User: The target is a helix-turn-helix type 11 domain-containing protein from Flavobacteriaceae, possibly just one domain of it, and the binder is an antibody Fv.

Target: MDIRVINKIHERILKESTGTPKELAYALNVSERTVYNYIKFMRLELKAPIIYNRIKDTYEYETICNINFIHIESF

Starting design: VH: QVQLKESGPGLVQPSQTLSLTCTVSGFSLTDNLVNWVRQATGRGLEWMGGVLSSTYENYNSALKSRLTITRDTSKSQVFLKMHSLQSEDTATYYCARDDDGFLGRNYGMDAWGQGTTVTVSS VL: DIQMTQSPASLSASLGETVTIECRASEDISNELAWYQQKPGKSPQLLIYNADNLATGVPSRFSGSGSGTQYSLKINSLQSEDVASYFCQHSRRGRFTFGGGTKLELK

Structure prediction before any mutation:
Amino acid sequence: MDIRVINKIHERILKESTGTPKELAYALNVSERTVYNYIKFMRLELKAPIIYNRIKDTYEYETICNINFIHIESF
Amino acid sequence: QVQLKESGPGLVQPSQTLSLTCTVSGFSLTDNLVNWVRQATGRGLEWMGGVLSSTYENYNSALKSRLTITRDTSKSQVFLKMHSLQSEDTATYYCARDDDGFLGRNYGMDAWGQGTTVTVSS
Amino acid sequence: DIQMTQSPASLSASLGETVTIECRASEDISNELAWYQQKPGKSPQLLIYNADNLATGVPSRFSGSGSGTQYSLKINSLQSEDVASYFCQHSRRGRFTFGGGTKLELK
Repeated sequence: MDIRVINKIHERILKESTGTPKELAYALNVSERTVYNYIKFMRLELKAPIIYNRIKDTYEYETICNINFIHIESF
Repeated sequence: QVQLKESGPGLVQPSQTLSLTCTVSGFSLTDNLVNWVRQATGRGLEWMGGVLSSTYENYNSALKSRLTITRDTSKSQVFLKMHSLQSEDTATYYCARDDDGFLGRNYGMDAWGQGTTVTVSS
Repeated sequence: DIQMTQSPASLSASLGETVTIECRASEDISNELAWYQQKPGKSPQLLIYNADNLATGVPSRFSGSGSGTQYSLKINSLQSEDVASYFCQHSRRGRFTFGGGTKLELK
């Protein structure tokens, strides 16, 4: 899983503007299968409250979701 | 093993409220959308609505003003309430599992209950 | 709303014939189309999803095709167990609209 792709998906979900799985795959330059794999990982492993809204044609968060990457400090 | 079963009254009077229950097993309501579909005798199928908990509620626009669908995920139950019944609401009512509720793969309604017949007396 | 026009409304055919049922959408539904079979007195059962994918356990004599606004269900080598009503259904924009149905009978 590429954290940069996860962050791109997350930002689009926050804006409720991912489009359909096919449209999101096109925007990310990946296959639909890859989109499903990322969404599945985010929901099942990261516990992100993702649903797919067929009315709006977007993934969205059912409840408030923040994905925070810890800043790595160097000496 | 995936199963759905509808239950409720077989006979109701006009202007009253219909209350139906769909009890499911073999899958989680948190991950799966359940729709209600009805069919008048000798007629086609009419999608009524489906809910995926708190933020996704989707209703047929013709029924929306009098239809409420709710669920209790801990009891594996989906509920239908429809107010102001008329004779045209006489039908067999089905619940059906749709596509998983978070992937959007659009796999259709792949499991159906056996249906429950509701007659609205005139 | 997207309207679904299904044709024919009824169809008679002989065993072993190939039959085709048509479904037309009033606008592009991007292959978000399913086909269901309903035998007399039974619940509907999914045959085809995403326009052309066979559901689990569906015989290969069933096939779906189409794109855009025009879709078809084809039954090769008709068998007696295929006597049923058939429904198309789109799921575009969260609307789950069924076609009017096609009643298939044997001659």

How does the design sit on the target?

Advisor: All structures and binding effects here come from evaluating computer models, and none is measured. Numbering is sequential along each chain. Binder residues are marked VH or VL, and the rest are the target's.

In CDR-H3, VH Phe102, VH Leu103 and VH Arg105 lie against a helical face formed by Tyr36, Ile39, Lys40 and Arg43. The loop's backbone hydrogen-bonds to Tyr52 and Tyr59, and VH Asp98 forms a salt bridge with Arg54, whose backbone bonds to VL Gly94. In CDR-H1, VH Thr30 and VH Asp31 hold Arg43, while CDR-H2 covers Ile51, Asn53, Ile55 and Glu62. This design is the first template, the running best against which a variant is compared.

User: What does VH Phe102Trp do in CDR-H3?

Advisor: It ranks better and becomes the template. Tryptophan keeps phenylalanine's contacts with Ile39, Lys40 and Arg43 and adds a hydrogen bond between its backbone and that of Tyr52. The larger ring probably covers more of the isoleucine and the nonpolar stems of the two basic residues.

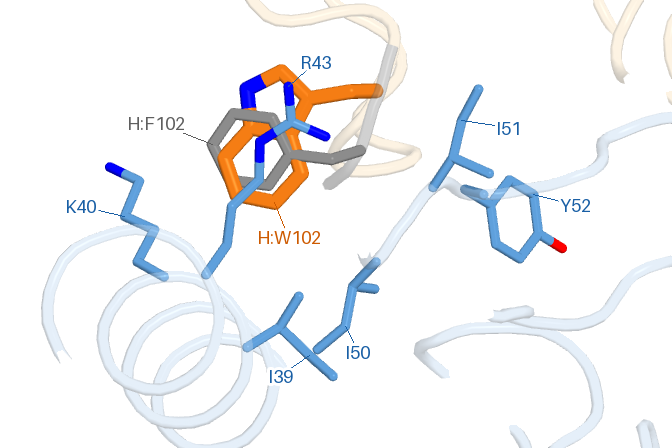
VH Phe102Trp beside Ile39, Lys40, Arg43 and Tyr52, with the old side chain gray, the new one orange and target residues blue. Dashes in these pictures mark polar contacts in a single prediction; a bond that most other predictions lack is treated as absent in the text.

User: What about VH Ser53Trp/Gly104Tyr, in CDR-H2 and CDR-H3?

Advisor: It ranks far worse, so the template stands. In the template, VH Ser53 hydrogen-bonds to Glu62, and VH Gly104 grazes Pro21, Tyr36, Tyr52 and Arg54. The variant cannot be placed reliably on the target. Crowding by a large ring is plausible, but either replacement could be responsible.

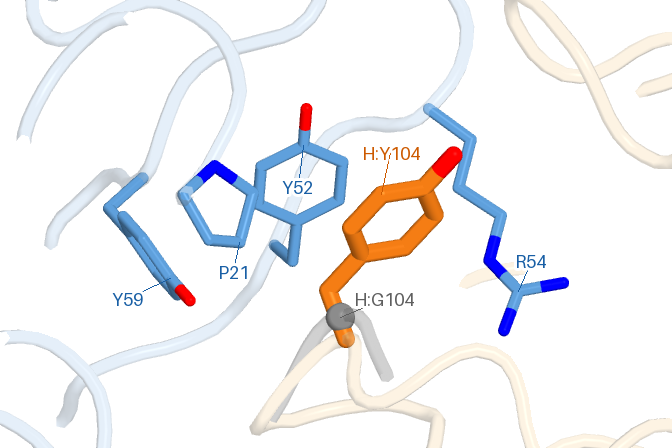
VH Gly104Tyr with target Pro21, Tyr52, Arg54 and Tyr59.

User: And VH Leu52Ala/Gly101Asn, in the same two loops?

Advisor: Predicted binding is reduced, and neither replacement is kept. Asparagine hydrogen-bonds to Arg54, which glycine only brushed, but alanine loses leucine's packing against Ile51. The bonds from VH Ser53 to Glu62 and from VH Trp102 to Tyr52 also disappear. One new polar contact apparently cannot offset these losses.

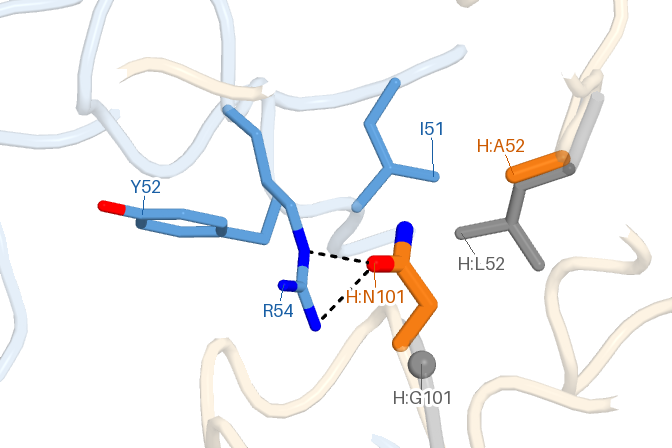
VH Leu52Ala/Gly101Asn near target Ile51, Tyr52 and Arg54.

User: How does VH Thr55Asp fare in CDR-H2?

Advisor: The calculation disfavors it, so threonine stays. Threonine lightly touches Ile51, Asn53, Glu60 and Glu62, whereas aspartate makes no lasting contact. VH Leu52 also leaves Ile51, and VH Ser53 loses its bond to Glu62. A negative charge near two glutamates may push the loop away.

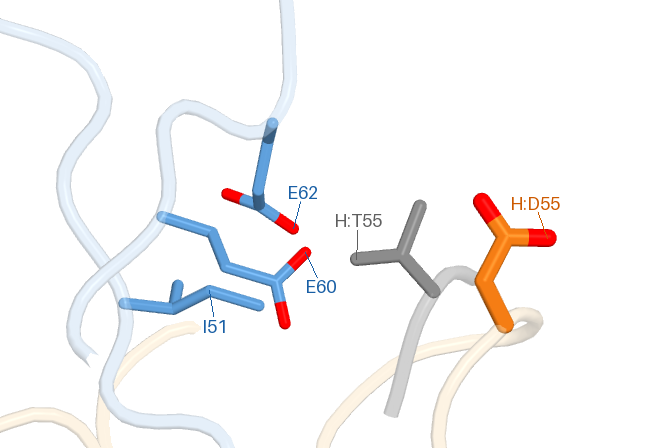
VH Thr55Asp with target Ile51, Glu60 and Glu62.

User: What happens with VH Gly101Gln/VL Phe96Asn, in CDR-H3 and CDR-L3?

Advisor: The pair is predicted to be advantageous, and both join the template. Where glycine only skimmed Arg54, glutamine's amide hydrogen-bonds to the backbone of Tyr52, although VH Trp102 loses its own bond there. VL Asn96 gives up phenylalanine's packing against Arg54 and has no consistent target contact. A long polar side chain may suit the exposed strand backbone, but the two contributions cannot be separated.

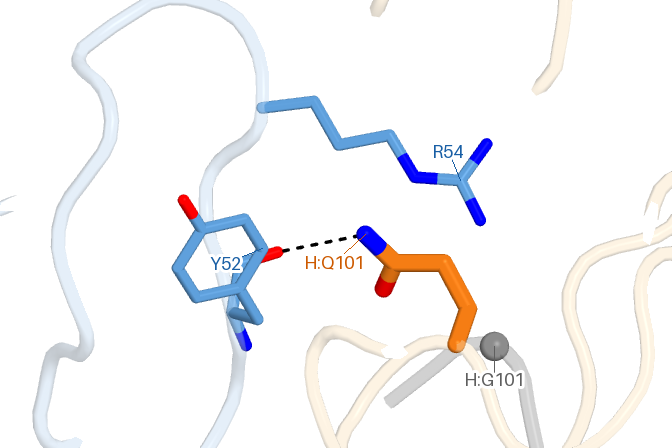
VH Gly101Gln beside target Tyr52 and Arg54.

User: What is the effect of VH Asp99Pro in CDR-H3?

Advisor: Predicted binding is improved, and proline is carried forward. Neither residue touches the target steadily, so any effect is probably indirect. VH Arg105 loses a backbone hydrogen bond to Arg54 but also ends its close approach to the like-charged Lys40. Relief of that repulsion, or a stiffer loop, could explain the gain.

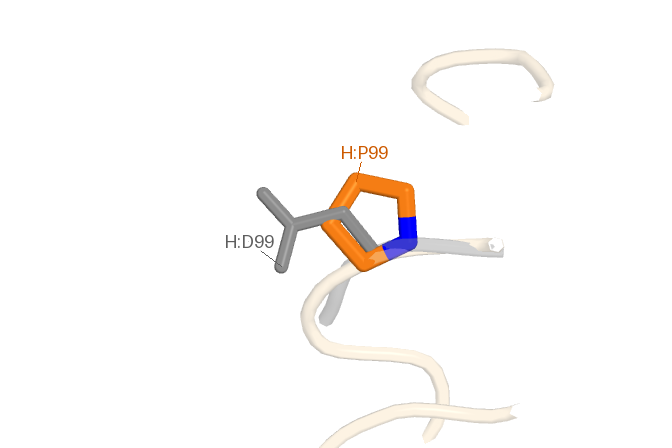
VH Asp99Pro, with no target residue near enough to be drawn.

User: How about VH Asn58Tyr/Leu103Phe, in CDR-H2 and CDR-H3?

Advisor: This variant ranks worse and is set aside. Tyrosine keeps asparagine's contact with Ile55 and adds Arg54, while VH Tyr56 gains Ile51 and a hydrogen bond to Glu60. VH Gln101 now bonds to Tyr52 through its backbone instead of its side chain. Phenylalanine retains Tyr36 and the backbone bond to Tyr59 but loses leucine's packing on Ile39 and Lys40. That loss may outweigh the gains, though neither replacement is tested alone.

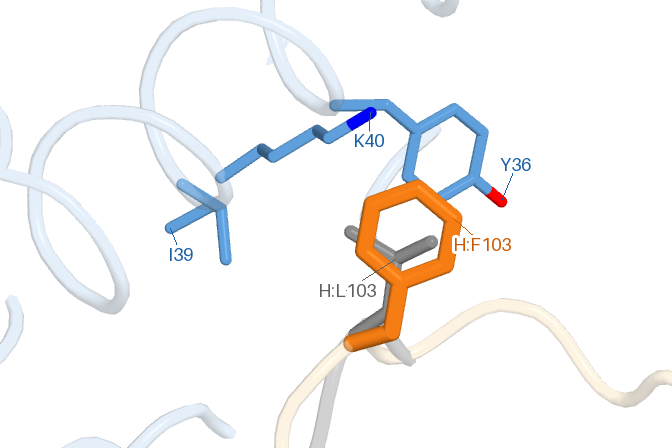
VH Leu103Phe against target Tyr36, Ile39 and Lys40.

User: What does VH Trp102Phe do in the current template?

Advisor: It is disfavored by the calculation, so tryptophan remains. Here tryptophan spans Ile39, Lys40, Arg43 and Leu44, while phenylalanine holds only Arg43. Its advantage persists without the earlier backbone bond to Tyr52, which points to the size of the ring as the reason.

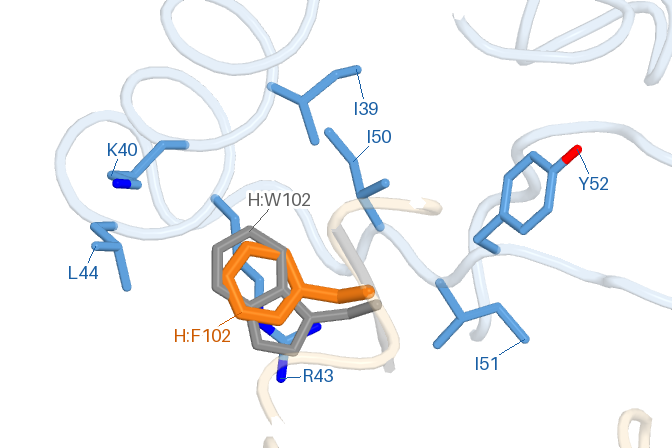
VH Trp102Phe among target Ile39, Lys40, Arg43 and Leu44.

User: And VH Leu103Ile?

Advisor: Predicted binding is reduced, and the template keeps leucine. Isoleucine preserves the contacts with Tyr36 and Lys40 and the backbone bond to Tyr59, but it misses Ile39. The two side chains are equally large and similarly hydrophobic, so shape probably matters: leucine branches farther from the backbone.

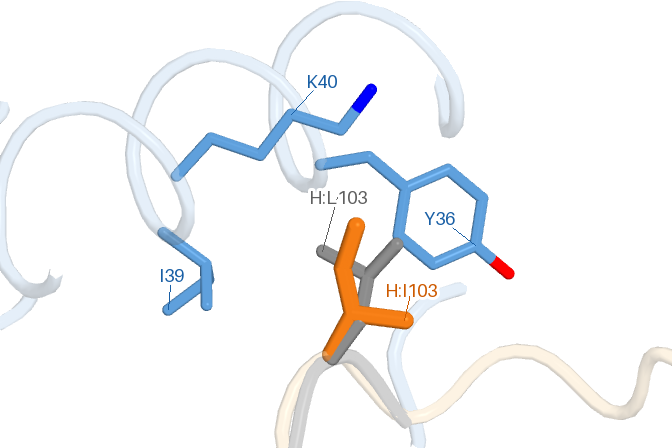
VH Leu103Ile beside target Tyr36, Ile39 and Lys40.

User: What comes of VH Trp102Glu?

Advisor: It is predicted to be strongly damaging and is dropped. Glutamate loses all of tryptophan's packing and merely grazes Tyr36, and the binder shifts on the target. VH Leu52 picks up Ile55, VH Asp100 pairs with Arg54, and VH Leu103 trades Tyr36 for Arg43. The salt bridge from VH Asp31 to Arg43 and the bond from VH Gln101 to Tyr52 break. Despite Lys40 and Arg43, this patch seems to want nonpolar cover more than an opposite charge.

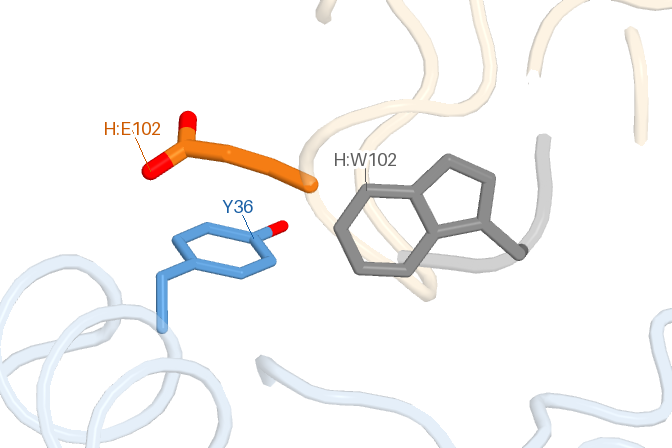
VH Trp102Glu near target Tyr36, with the old binder laid onto the new pose.

User: How does VH Gly104Tyr/Asn106Ala, within CDR-H3, compare?

Advisor: It ranks far worse, and neither replacement is adopted. In the template, VH Gly104 sits lightly against Pro21, Tyr36, Tyr52 and Tyr59, and VH Asn106 just reaches Arg54. The variant yields no trustworthy binding pose. Tyrosine at VH 104 is common to both variants with this problem, which suggests a lack of room without proving it.

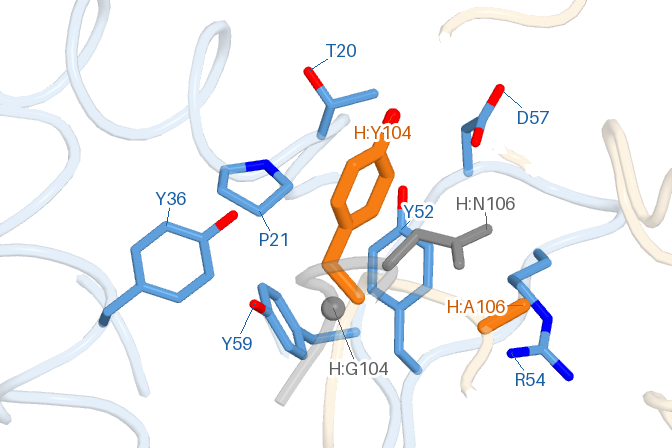
VH Gly104Tyr/Asn106Ala with target Pro21, Tyr36, Tyr52, Arg54 and Tyr59.

User: What about VH Trp102Phe/Leu103Met?

Advisor: The calculation strongly disfavors it, leaving the template as it is. Phenylalanine again holds only Arg43. Methionine keeps Tyr36, Lys40 and the backbone bond to Tyr59 but loses Ile39, so neither position now packs on that isoleucine. The drop is larger than for VH Trp102Phe alone, suggesting that methionine adds a cost.

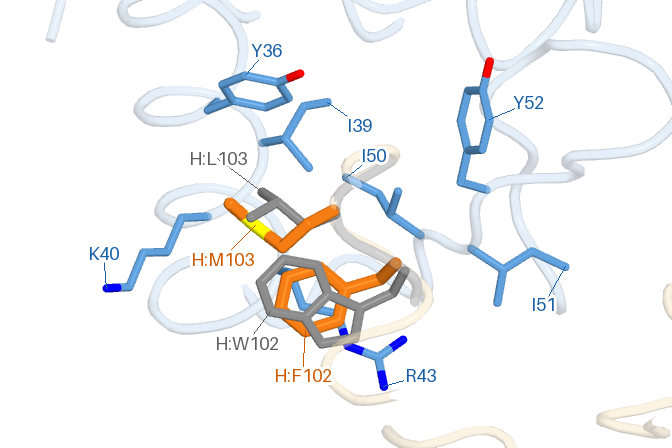
VH Trp102Phe/Leu103Met facing target Tyr36, Ile39, Lys40 and Arg43.

User: And VH Ser53Gly/Gly104Leu?

Advisor: Predicted binding is greatly reduced, and the pair is discarded. Glycine removes the hydroxyl that bonds to Glu62, leucine adds bulk beside Pro21 and the tyrosines, and no dependable pose emerges. Every variant that enlarges VH Gly104 behaves this way, so tight space or a backbone shape that needs glycine is a likely cause, although each carries a second replacement.

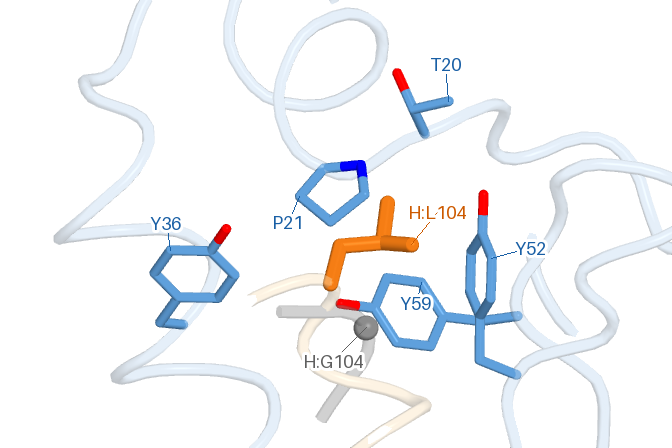
VH Gly104Leu among target Pro21, Tyr36, Tyr52 and Tyr59.

User: What does VH Asp98Pro do in CDR-H3?

Advisor: It ranks far worse, so aspartate stays. The salt bridge with Arg54 disappears, and proline makes no stable contact. The hydrogen bonds from VH Gln101 to Tyr52 and from VL Gly94 to Arg54 go too. Aspartate probably holds Arg54 in place for the surrounding contacts, and proline may also distort the loop.

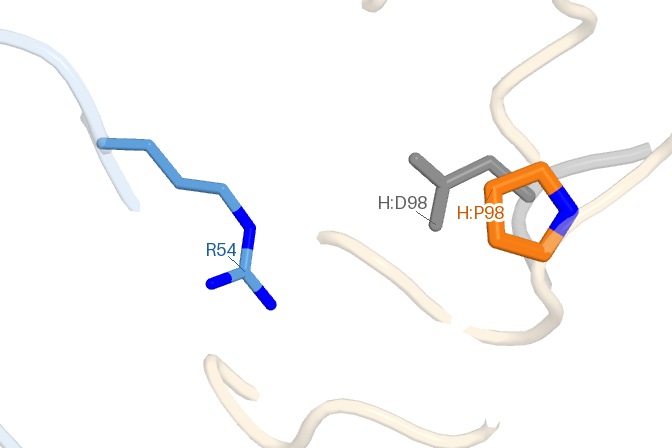
VH Asp98Pro next to target Arg54.

User: How does VL Arg93Gln fare in CDR-L3?

Advisor: It is predicted to be tolerated, ranking about the same, and the template keeps arginine. The salt bridge with Asp57 gives way to glancing contacts with Arg54 and Ile55. That bridge seems to contribute little, perhaps because water competes for it.

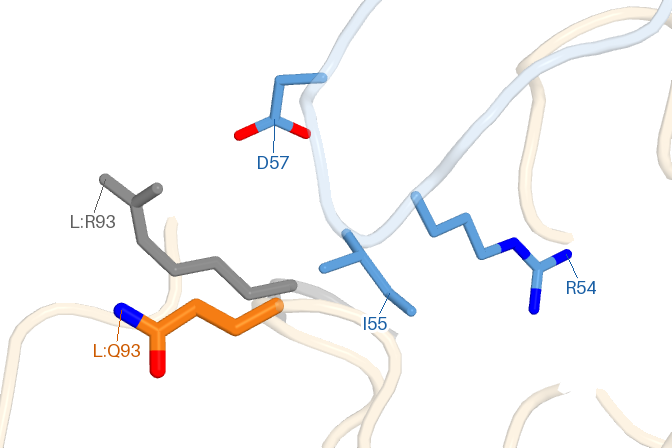
VL Arg93Gln near target Arg54, Ile55 and Asp57.

User: Which design is best overall, and what does this target want from a binder?

Advisor: The best carries VH Asp99Pro/Gly101Gln/Phe102Trp and VL Phe96Asn. It ranks far better than the start, and its interface is predicted with confidence.

Final design: VH: QVQLKESGPGLVQPSQTLSLTCTVSGFSLTDNLVNWVRQATGRGLEWMGGVLSSTYENYNSALKSRLTITRDTSKSQVFLKMHSLQSEDTATYYCARDPDQWLGRNYGMDAWGQGTTVTVSS VL: DIQMTQSPASLSASLGETVTIECRASEDISNELAWYQQKPGKSPQLLIYNADNLATGVPSRFSGSGSGTQYSLKINSLQSEDVASYFCQHSRRGRNTFGGGTKLELK

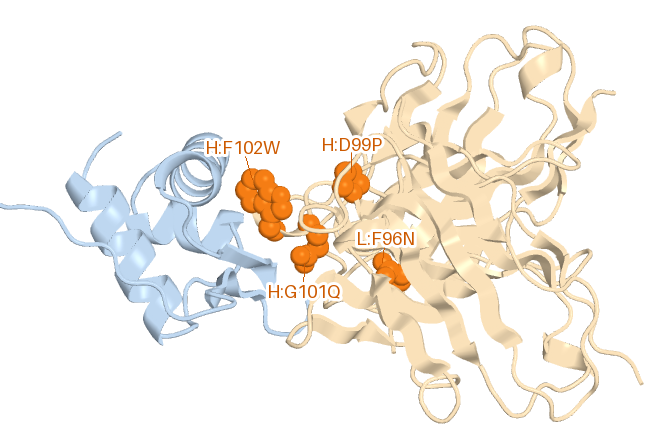
The final complex, with the target pale blue, the binder pale orange and side chains that differ from the start as orange spheres.

The predictions favor close nonpolar cover of the target's helix: tryptophan at VH 102 across Ile39, Lys40, Arg43 and Leu44, and leucine at VH 103 against Tyr36, Ile39 and Lys40. They favor aspartate at VH 98 to pair with Arg54, and proline at VH 99, off the contact surface. Glutamine at VH 101, bonding to the Tyr52 backbone, is favored together with asparagine at VL 96. The best design also keeps VH Asp31 on Arg43 and VH Ser53 on Glu62, while the salt bridge from VL Arg93 looks dispensable.

The calculation argues against a smaller or acidic side chain at VH 102, reshaping VH Leu103, proline at VH 98, a negative charge at VH 55 and, with less certainty, bulk at VH 104.